Engineer: The target is Fc gamma receptor IIIa: MWQLLLPTALLLLVSAGMRTEDLPKAVVFLEPQWYRVLEKDSVTLKCQGAYSPEDNSTQWFHNESLISSQASSYFIDAATVDDSGEYRCQTNLSTLSDPVQLEVHIVPLN
The starting antibody Fv, numbered sequentially along each chain, is: VH: QITLKESGPTLVKPTQTLTLTCTVSGFSLTGYSVNWIRQPPGKALEWLGVIYSSGNADYNAAFMSRLTITKDNSKNQVVLTMNNMDPVDTATYYCARLNSDIKVEALGYWGQGTLVTVSS VL: DIQMTQSPSSLSASVGDRVTITCKASQDILGDLAWYQQKPGKAPKLLIYDANSLDTGVPDRFSGSGYGTDFTFTISSLQPEDIATYFCQQEYSGPFTFGQGTKLEIK

The two are predicted to dock like this:
Amino acid sequence: MWQLLLPTALLLLVSAGMRTEDLPKAVVFLEPQWYRVLEKDSVTLKCQGAYSPEDNSTQWFHNESLISSQASSYFIDAATVDDSGEYRCQTNLSTLSDPVQLEVHIVPLN
Amino acid sequence: QITLKESGPTLVKPTQTLTLTCTVSGFSLTGYSVNWIRQPPGKALEWLGVIYSSGNADYNAAFMSRLTITKDNSKNQVVLTMNNMDPVDTATYYCARLNSDIKVEALGYWGQGTLVTVSS
Amino acid sequence: DIQMTQSPSSLSASVGDRVTITCKASQDILGDLAWYQQKPGKAPKLLIYDANSLDTGVPDRFSGSGYGTDFTFTISSLQPEDIATYFCQQEYSGPFTFGQGTKLEIK
């Protein structure tokens, strides 16, 4: 019965995506790739991870707090000092990413 | 390869509006700010302002009443508009970008500059 | 605005000489100072940022020092290609003001 061979492997992969040591961690990338940005610059964080067909949402964390965005890219339009800190992402078929630091710098202007 | 290039008129009459375009290559305006600086002949450089990657801008207060900086990310263009030009505004105008890989506020990438002469 | 005063305004030296240019800020700017080289008809080139850090690809005969209000730029052994005008710029607070420049010539 092909369903026991193929769907079982697919189901195990989907379930194991949430609970198996064999699934890869998600990865956060900065665009631009530098971790230091100026106040009022834009930053995009991208989550690289695997998604299932039925759940393509992304979980984002800032300093361990869940962010309401579910998109695979998290856009910071005009950065503030409060945007500084650690970002992590997670997808349905990937484990929680390592943290990525963002540092927002203020340059005073008279 | 990161490049910036200024373009626009080289001669403007007093009271007219100057419009200069900075065309960038090798980086995206969605990720990097662009500064405008000018240098009157034989004089010091003057910082005019900056447009951030968000599209917000900050200006030198001495120019802010007549200076606007805008951009078009898809065209890789930053536009400086300066109203009510006067002969004292004769200068070489540069667009420039910060170095990217540390907390450096110094301008590591410059355009070649364009001389704008303001005279009758 | 923070005024930046350079000295000397011009300088003549021989190949191989040690050259020193100074820059004084009208108020404390910590270490937030850059040095630029500008050749006739060209855009400025960044040499030094944060008072003493060389930009990528800048020869190590160039150096900078200072903190607070008094800053020094040094060329340890002057080369023919170093003929230029040199400017300091404060990076501390906008508007980011520049010194008037020092014109360096080879005699």

Analyst: Every structure and effect on binding here comes from computation, not experiment.

Engineer: Is the VH S33R version a better binder than the start?

Analyst: No, it's predicted to be poorer. The CDR-H1 serine only grazes target L38 and D41, and with arginine the complex has no reliable pose. There may be too little room for a long side chain.

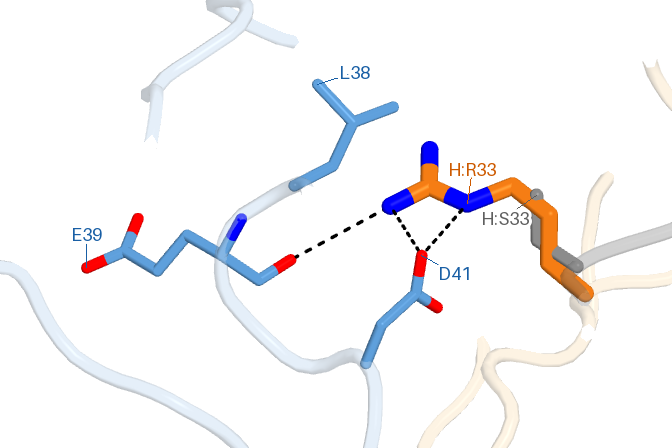
VH S33R near target L38, E39 and D41, with the old side chain gray, the new one orange and target residues blue. Each close-up shows one of several predicted models, with close polar atoms joined by dashes; the text follows the consensus of the predictions, so the two can differ.

Engineer: Does VH S54I strengthen binding?

Analyst: No, predicted binding weakens. This CDR-H2 serine hydrogen-bonds to the target's K40 backbone, bonds through its own backbone to S42, and rests against A78. The isoleucine variant can't be placed confidently, perhaps because a branched hydrocarbon fits this polar spot poorly.

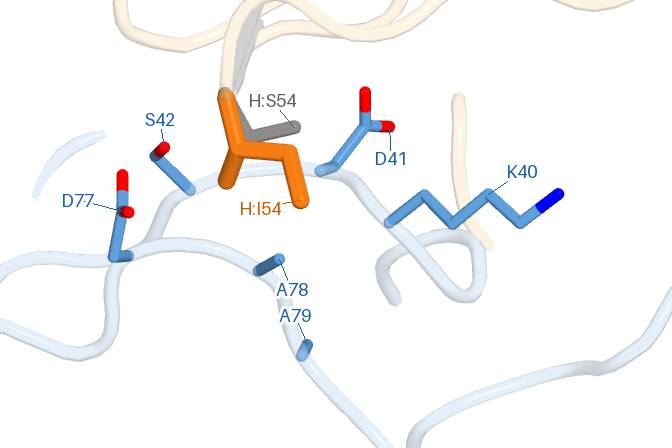
VH S54I laid onto the earlier pose, near target K40, S42 and A78.

Engineer: What's the verdict on VH A57T?

Analyst: Favorable: stronger predicted binding, making this the baseline. Neither residue at this CDR-H2 position steadily touches the target, so the effect looks indirect. VH Y52 now meets target L38, VH N56 meets target K40, and the VH S100 backbone hydrogen-bonds to target W34.

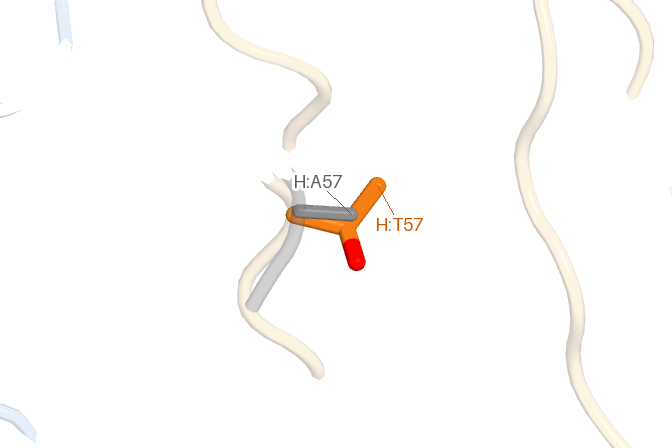
VH A57T, with no target residue close enough to show.

Engineer: Determine whether binding rises after VH D101E.

Analyst: It rises in the model, and the swap is kept. Both CDR-H3 acids lie against target W34, while the new VH Y52 contact and VH S100 bond disappear. Glutamate's extra reach may help, but the contacts don't explain the gain.

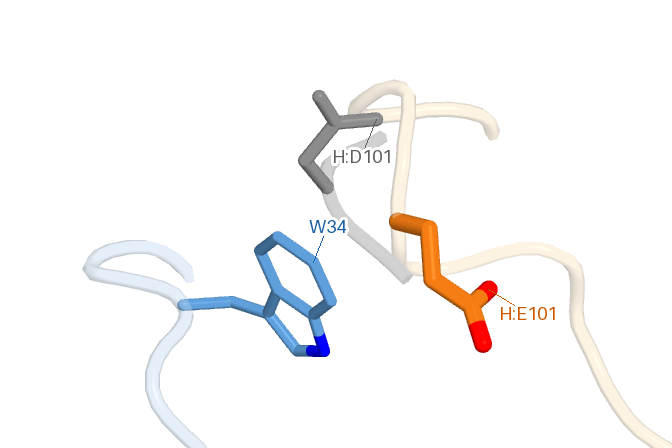
VH D101E beside target W34.

Engineer: Is VL P95S worse at binding than the baseline?

Analyst: Yes, it's predicted to be worse. The CDR-L3 proline brushes target N110, and serine brushes L109 too. However, VL F96 loses target V107 and VH N56 loses target K40, suggesting that proline's rigidity helps position other residues.

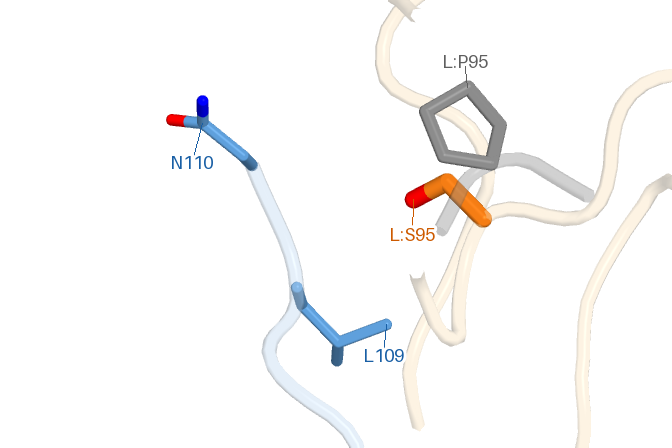
VL P95S near target L109 and N110.

Engineer: Can I order VH Y32V without worrying about losing binding?

Analyst: No, binding is expected to drop. The CDR-H1 tyrosine sits against target P32 and W34 and hydrogen-bonds to W34. The shorter, nonpolar valine keeps only the W34 packing.

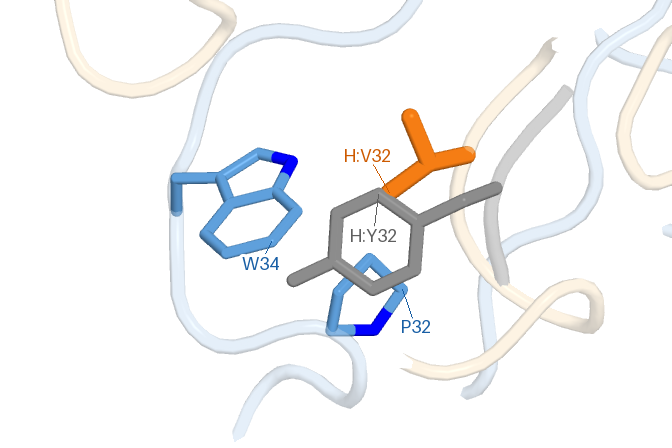
VH Y32V beside target P32 and W34.

Engineer: Does VH S33T make a better binder than the baseline?

Analyst: No, a far poorer one by prediction. Serine's light touch on target L38 and D41 gives way to an uncertain pose. Even one added methyl seems unwelcome, though size alone can't explain a steeper drop than arginine's.

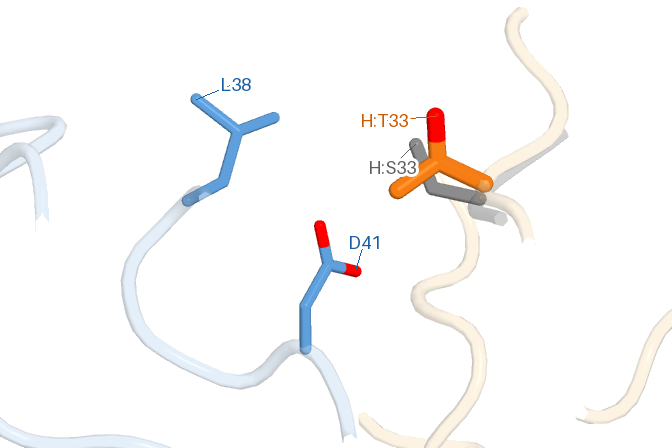
VH S33T near target L38 and D41.

Engineer: Does VH T30S strengthen binding?

Analyst: No, computed binding stays about the same, so threonine remains. Either CDR-H1 residue just skims target S42. VH E105 gains a hydrogen bond to target H105, without evident benefit.

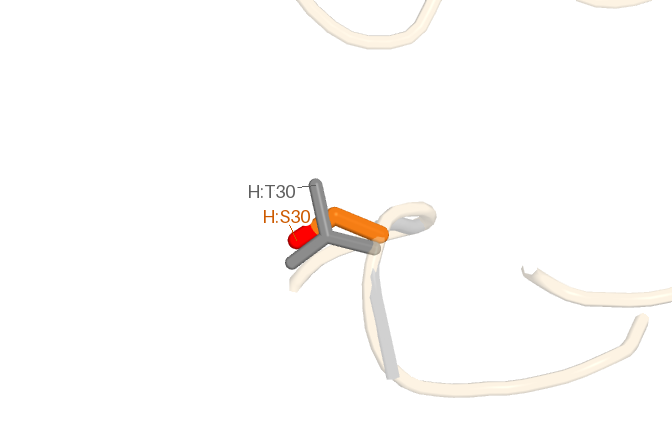
VH T30S, with no target residue near enough to be drawn.

Engineer: What's the verdict on VH S54G?

Analyst: Unfavorable: much weaker predicted binding. Glycine makes a backbone-to-backbone bond with target K40, but the S42 and A78 contacts go and the pose changes. Together with isoleucine's result, this suggests the site needs serine's small, polar side chain.

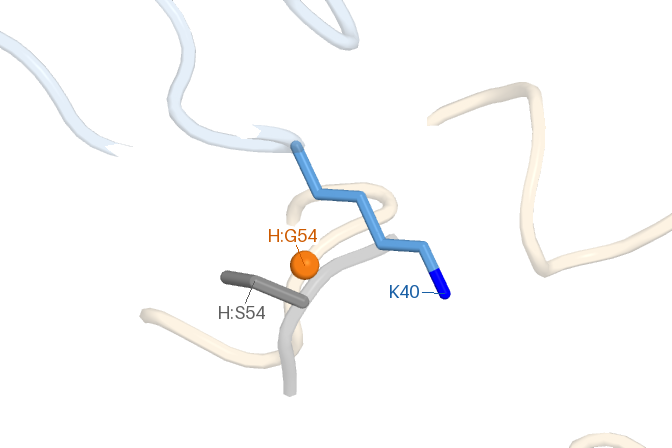
VH S54G near target K40, with the old binder laid onto the new pose.

Engineer: Determine whether binding rises after VH Y32F.

Analyst: No, it falls in the model. Phenylalanine preserves the packing against target P32 and W34 but lacks the hydrogen bond. Since only the hydroxyl is removed, that bond probably matters.

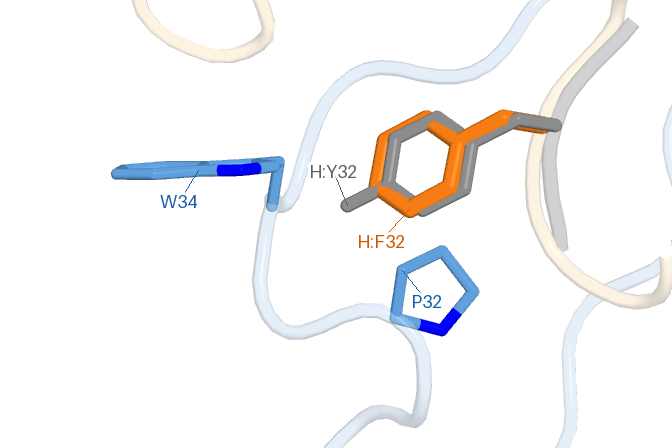
VH Y32F beside target P32 and W34.

Engineer: Is VH E101L worse than the baseline?

Analyst: Yes, its predicted binding is far worse. Leucine touches target W34 as glutamate does, so the contacts offer no explanation. A wholly nonpolar side chain may be unsuitable here.

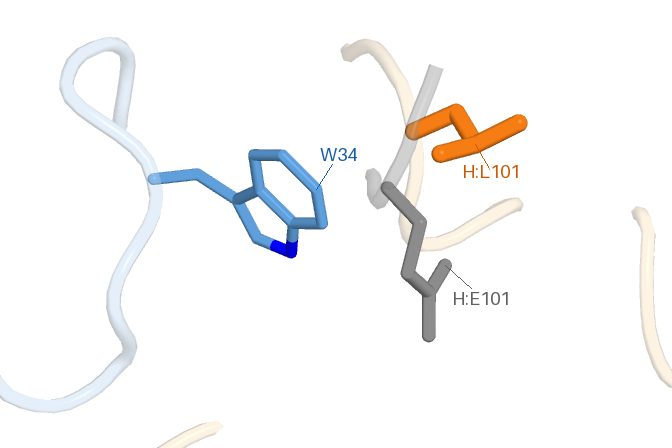
VH E101L beside target W34.

Engineer: Can I order VH S100R without losing binding?

Analyst: Yes, binding is expected to hold steady, though the baseline keeps serine. Both residues lean on target W34 from CDR-H3, and arginine's charge finds no new partner.

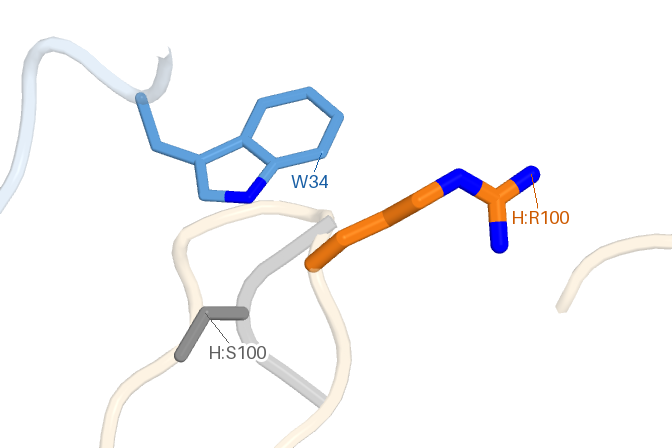
VH S100R beside target W34.

Engineer: Is the VH E101Y version a better binder?

Analyst: No, they're predicted to be on par, so glutamate stays. Tyrosine retains target W34, adds V37 and L38, and hydrogen-bonds to D41, for no net gain. Glutamate and tyrosine both carry a polar tip farther out than aspartate does, which may be what this position prefers.

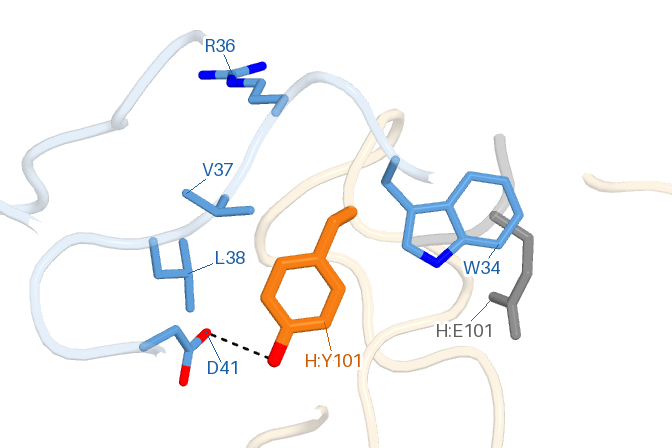
VH E101Y near target W34, V37, L38 and D41, with the old binder laid onto the new pose.

Engineer: Does VH K103N strengthen binding?

Analyst: Yes, modelled binding strengthens, and the swap joins the baseline. The CDR-H3 lysine lies along target Y35 and R36, with a backbone bond to R36. Asparagine hydrogen-bonds to Y35 and still touches R36, and removing a positive charge beside that arginine may ease repulsion. VH E105 also bonds to target H105, although that brings no gain in the VH T30S round.

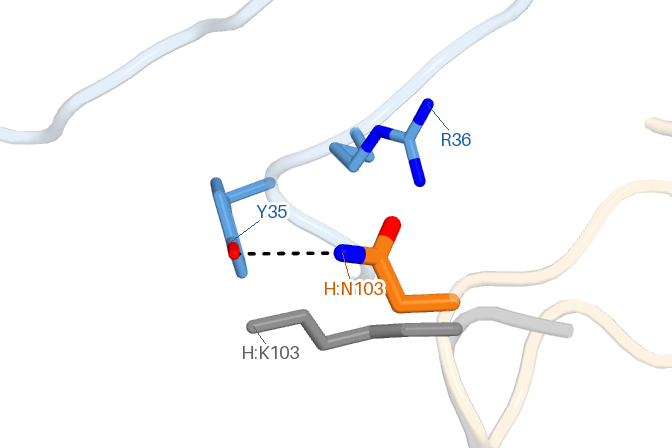
VH K103N beside target Y35 and R36.

Engineer: What's the verdict on VH S53E?

Analyst: Unfavorable: much weaker computed binding. This CDR-H2 serine hydrogen-bonds to target D41 through both side chain and backbone, and also to the S42 backbone. Glutamate yields no dependable pose, plausibly because it disrupts that network and puts two negative charges together.

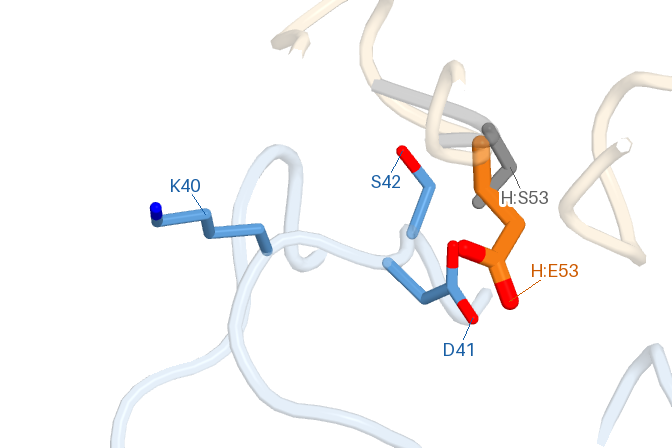
VH S53E laid onto the earlier pose, near target K40, D41 and S42.

Engineer: Determine whether binding rises after VH L98F.

Analyst: Yes, it's predicted to rise, and the swap carries forward. Both CDR-H3 residues press against target L38, and VH Y52 regains its contact there. The larger ring probably covers that hydrophobic side chain more fully.

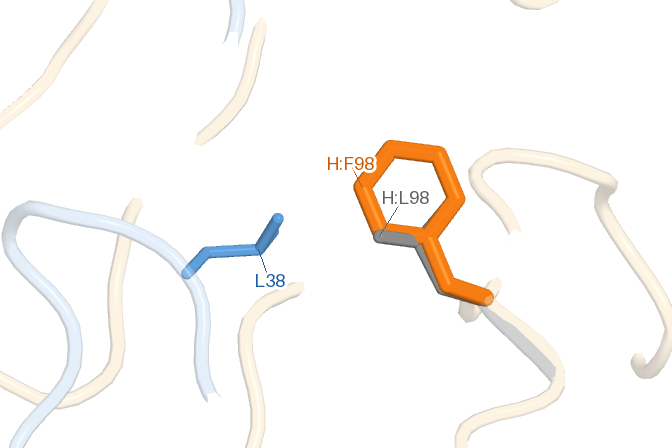
VH L98F beside target L38.

Engineer: Is VL G94L worse than the baseline?

Analyst: No, it's predicted to bind better, and it's kept. Leucine preserves the CDR-L3 glycine's backbone bonds with target P108 and N110 and adds packing against V107 and L109. That hydrophobic contact apparently outweighs VH W47 and VH D58 losing touch with target L109.

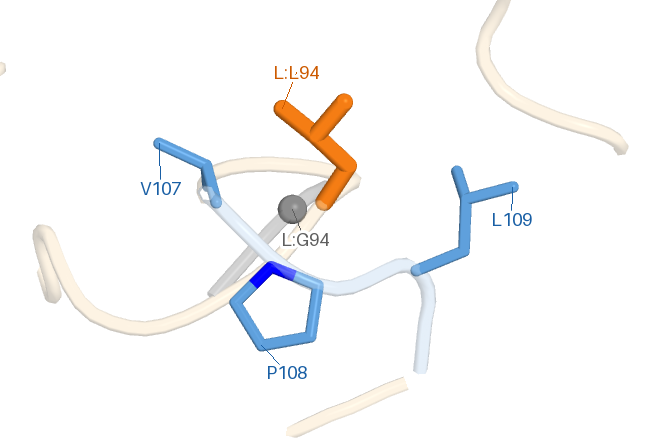
VL G94L beside target V107, P108 and L109.

Engineer: Which design is best overall?

Analyst: The one with VH A57T+L98F+D101E+K103N and VL G94L. It has a confidently modelled interface and is predicted to bind far better than the start.
Its sequence is: VH: QITLKESGPTLVKPTQTLTLTCTVSGFSLTGYSVNWIRQPPGKALEWLGVIYSSGNTDYNAAFMSRLTITKDNSKNQVVLTMNNMDPVDTATYYCARFNSEINVEALGYWGQGTLVTVSS VL: DIQMTQSPSSLSASVGDRVTITCKASQDILGDLAWYQQKPGKAPKLLIYDANSLDTGVPDRFSGSGYGTDFTFTISSLQPEDIATYFCQQEYSLPFTFGQGTKLEIK

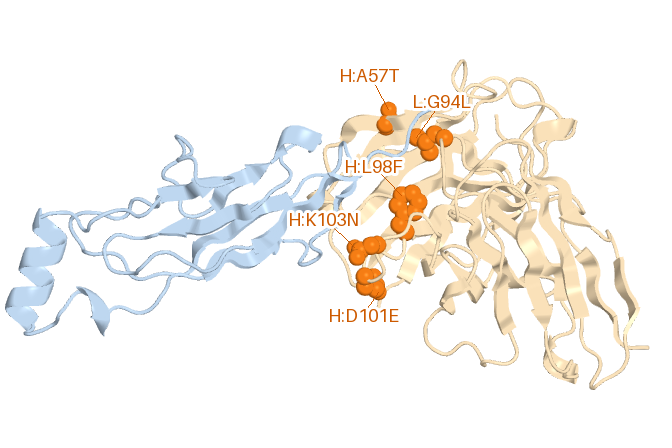
The whole final complex, with the target pale blue, the binder pale orange and side chains that differ from the start as orange spheres.

Engineer: What does this target want from a binder?

Analyst: Around the target's K40 to S42 loop, the predictions favor small hydrogen-bonding residues: serines at VH 33, 53 and 54. In the final model, VH S33 also bonds to target D41, VH Y52 and N56 lie against target K40, and VH D58 forms a salt bridge with it.

At target W34, they favor tyrosine with its hydroxyl at VH 32, and a long, polar-tipped residue, glutamate or tyrosine, at VH 101. Beside target R36, which pairs with VH E105, neutral asparagine is preferred to lysine at VH 103.

The hydrophobic patches favor fuller coverage, with VH F98 on target L38 and VL L94 on target V107 and L109. VH T57 and VL P95 seem to help indirectly.

The predictions argue against enlarging those three serines, especially with an acid facing target D41. They also disfavor glycine at VH 54, leucine at VH 101, serine at VL 95 and losing the hydroxyl of VH Y32.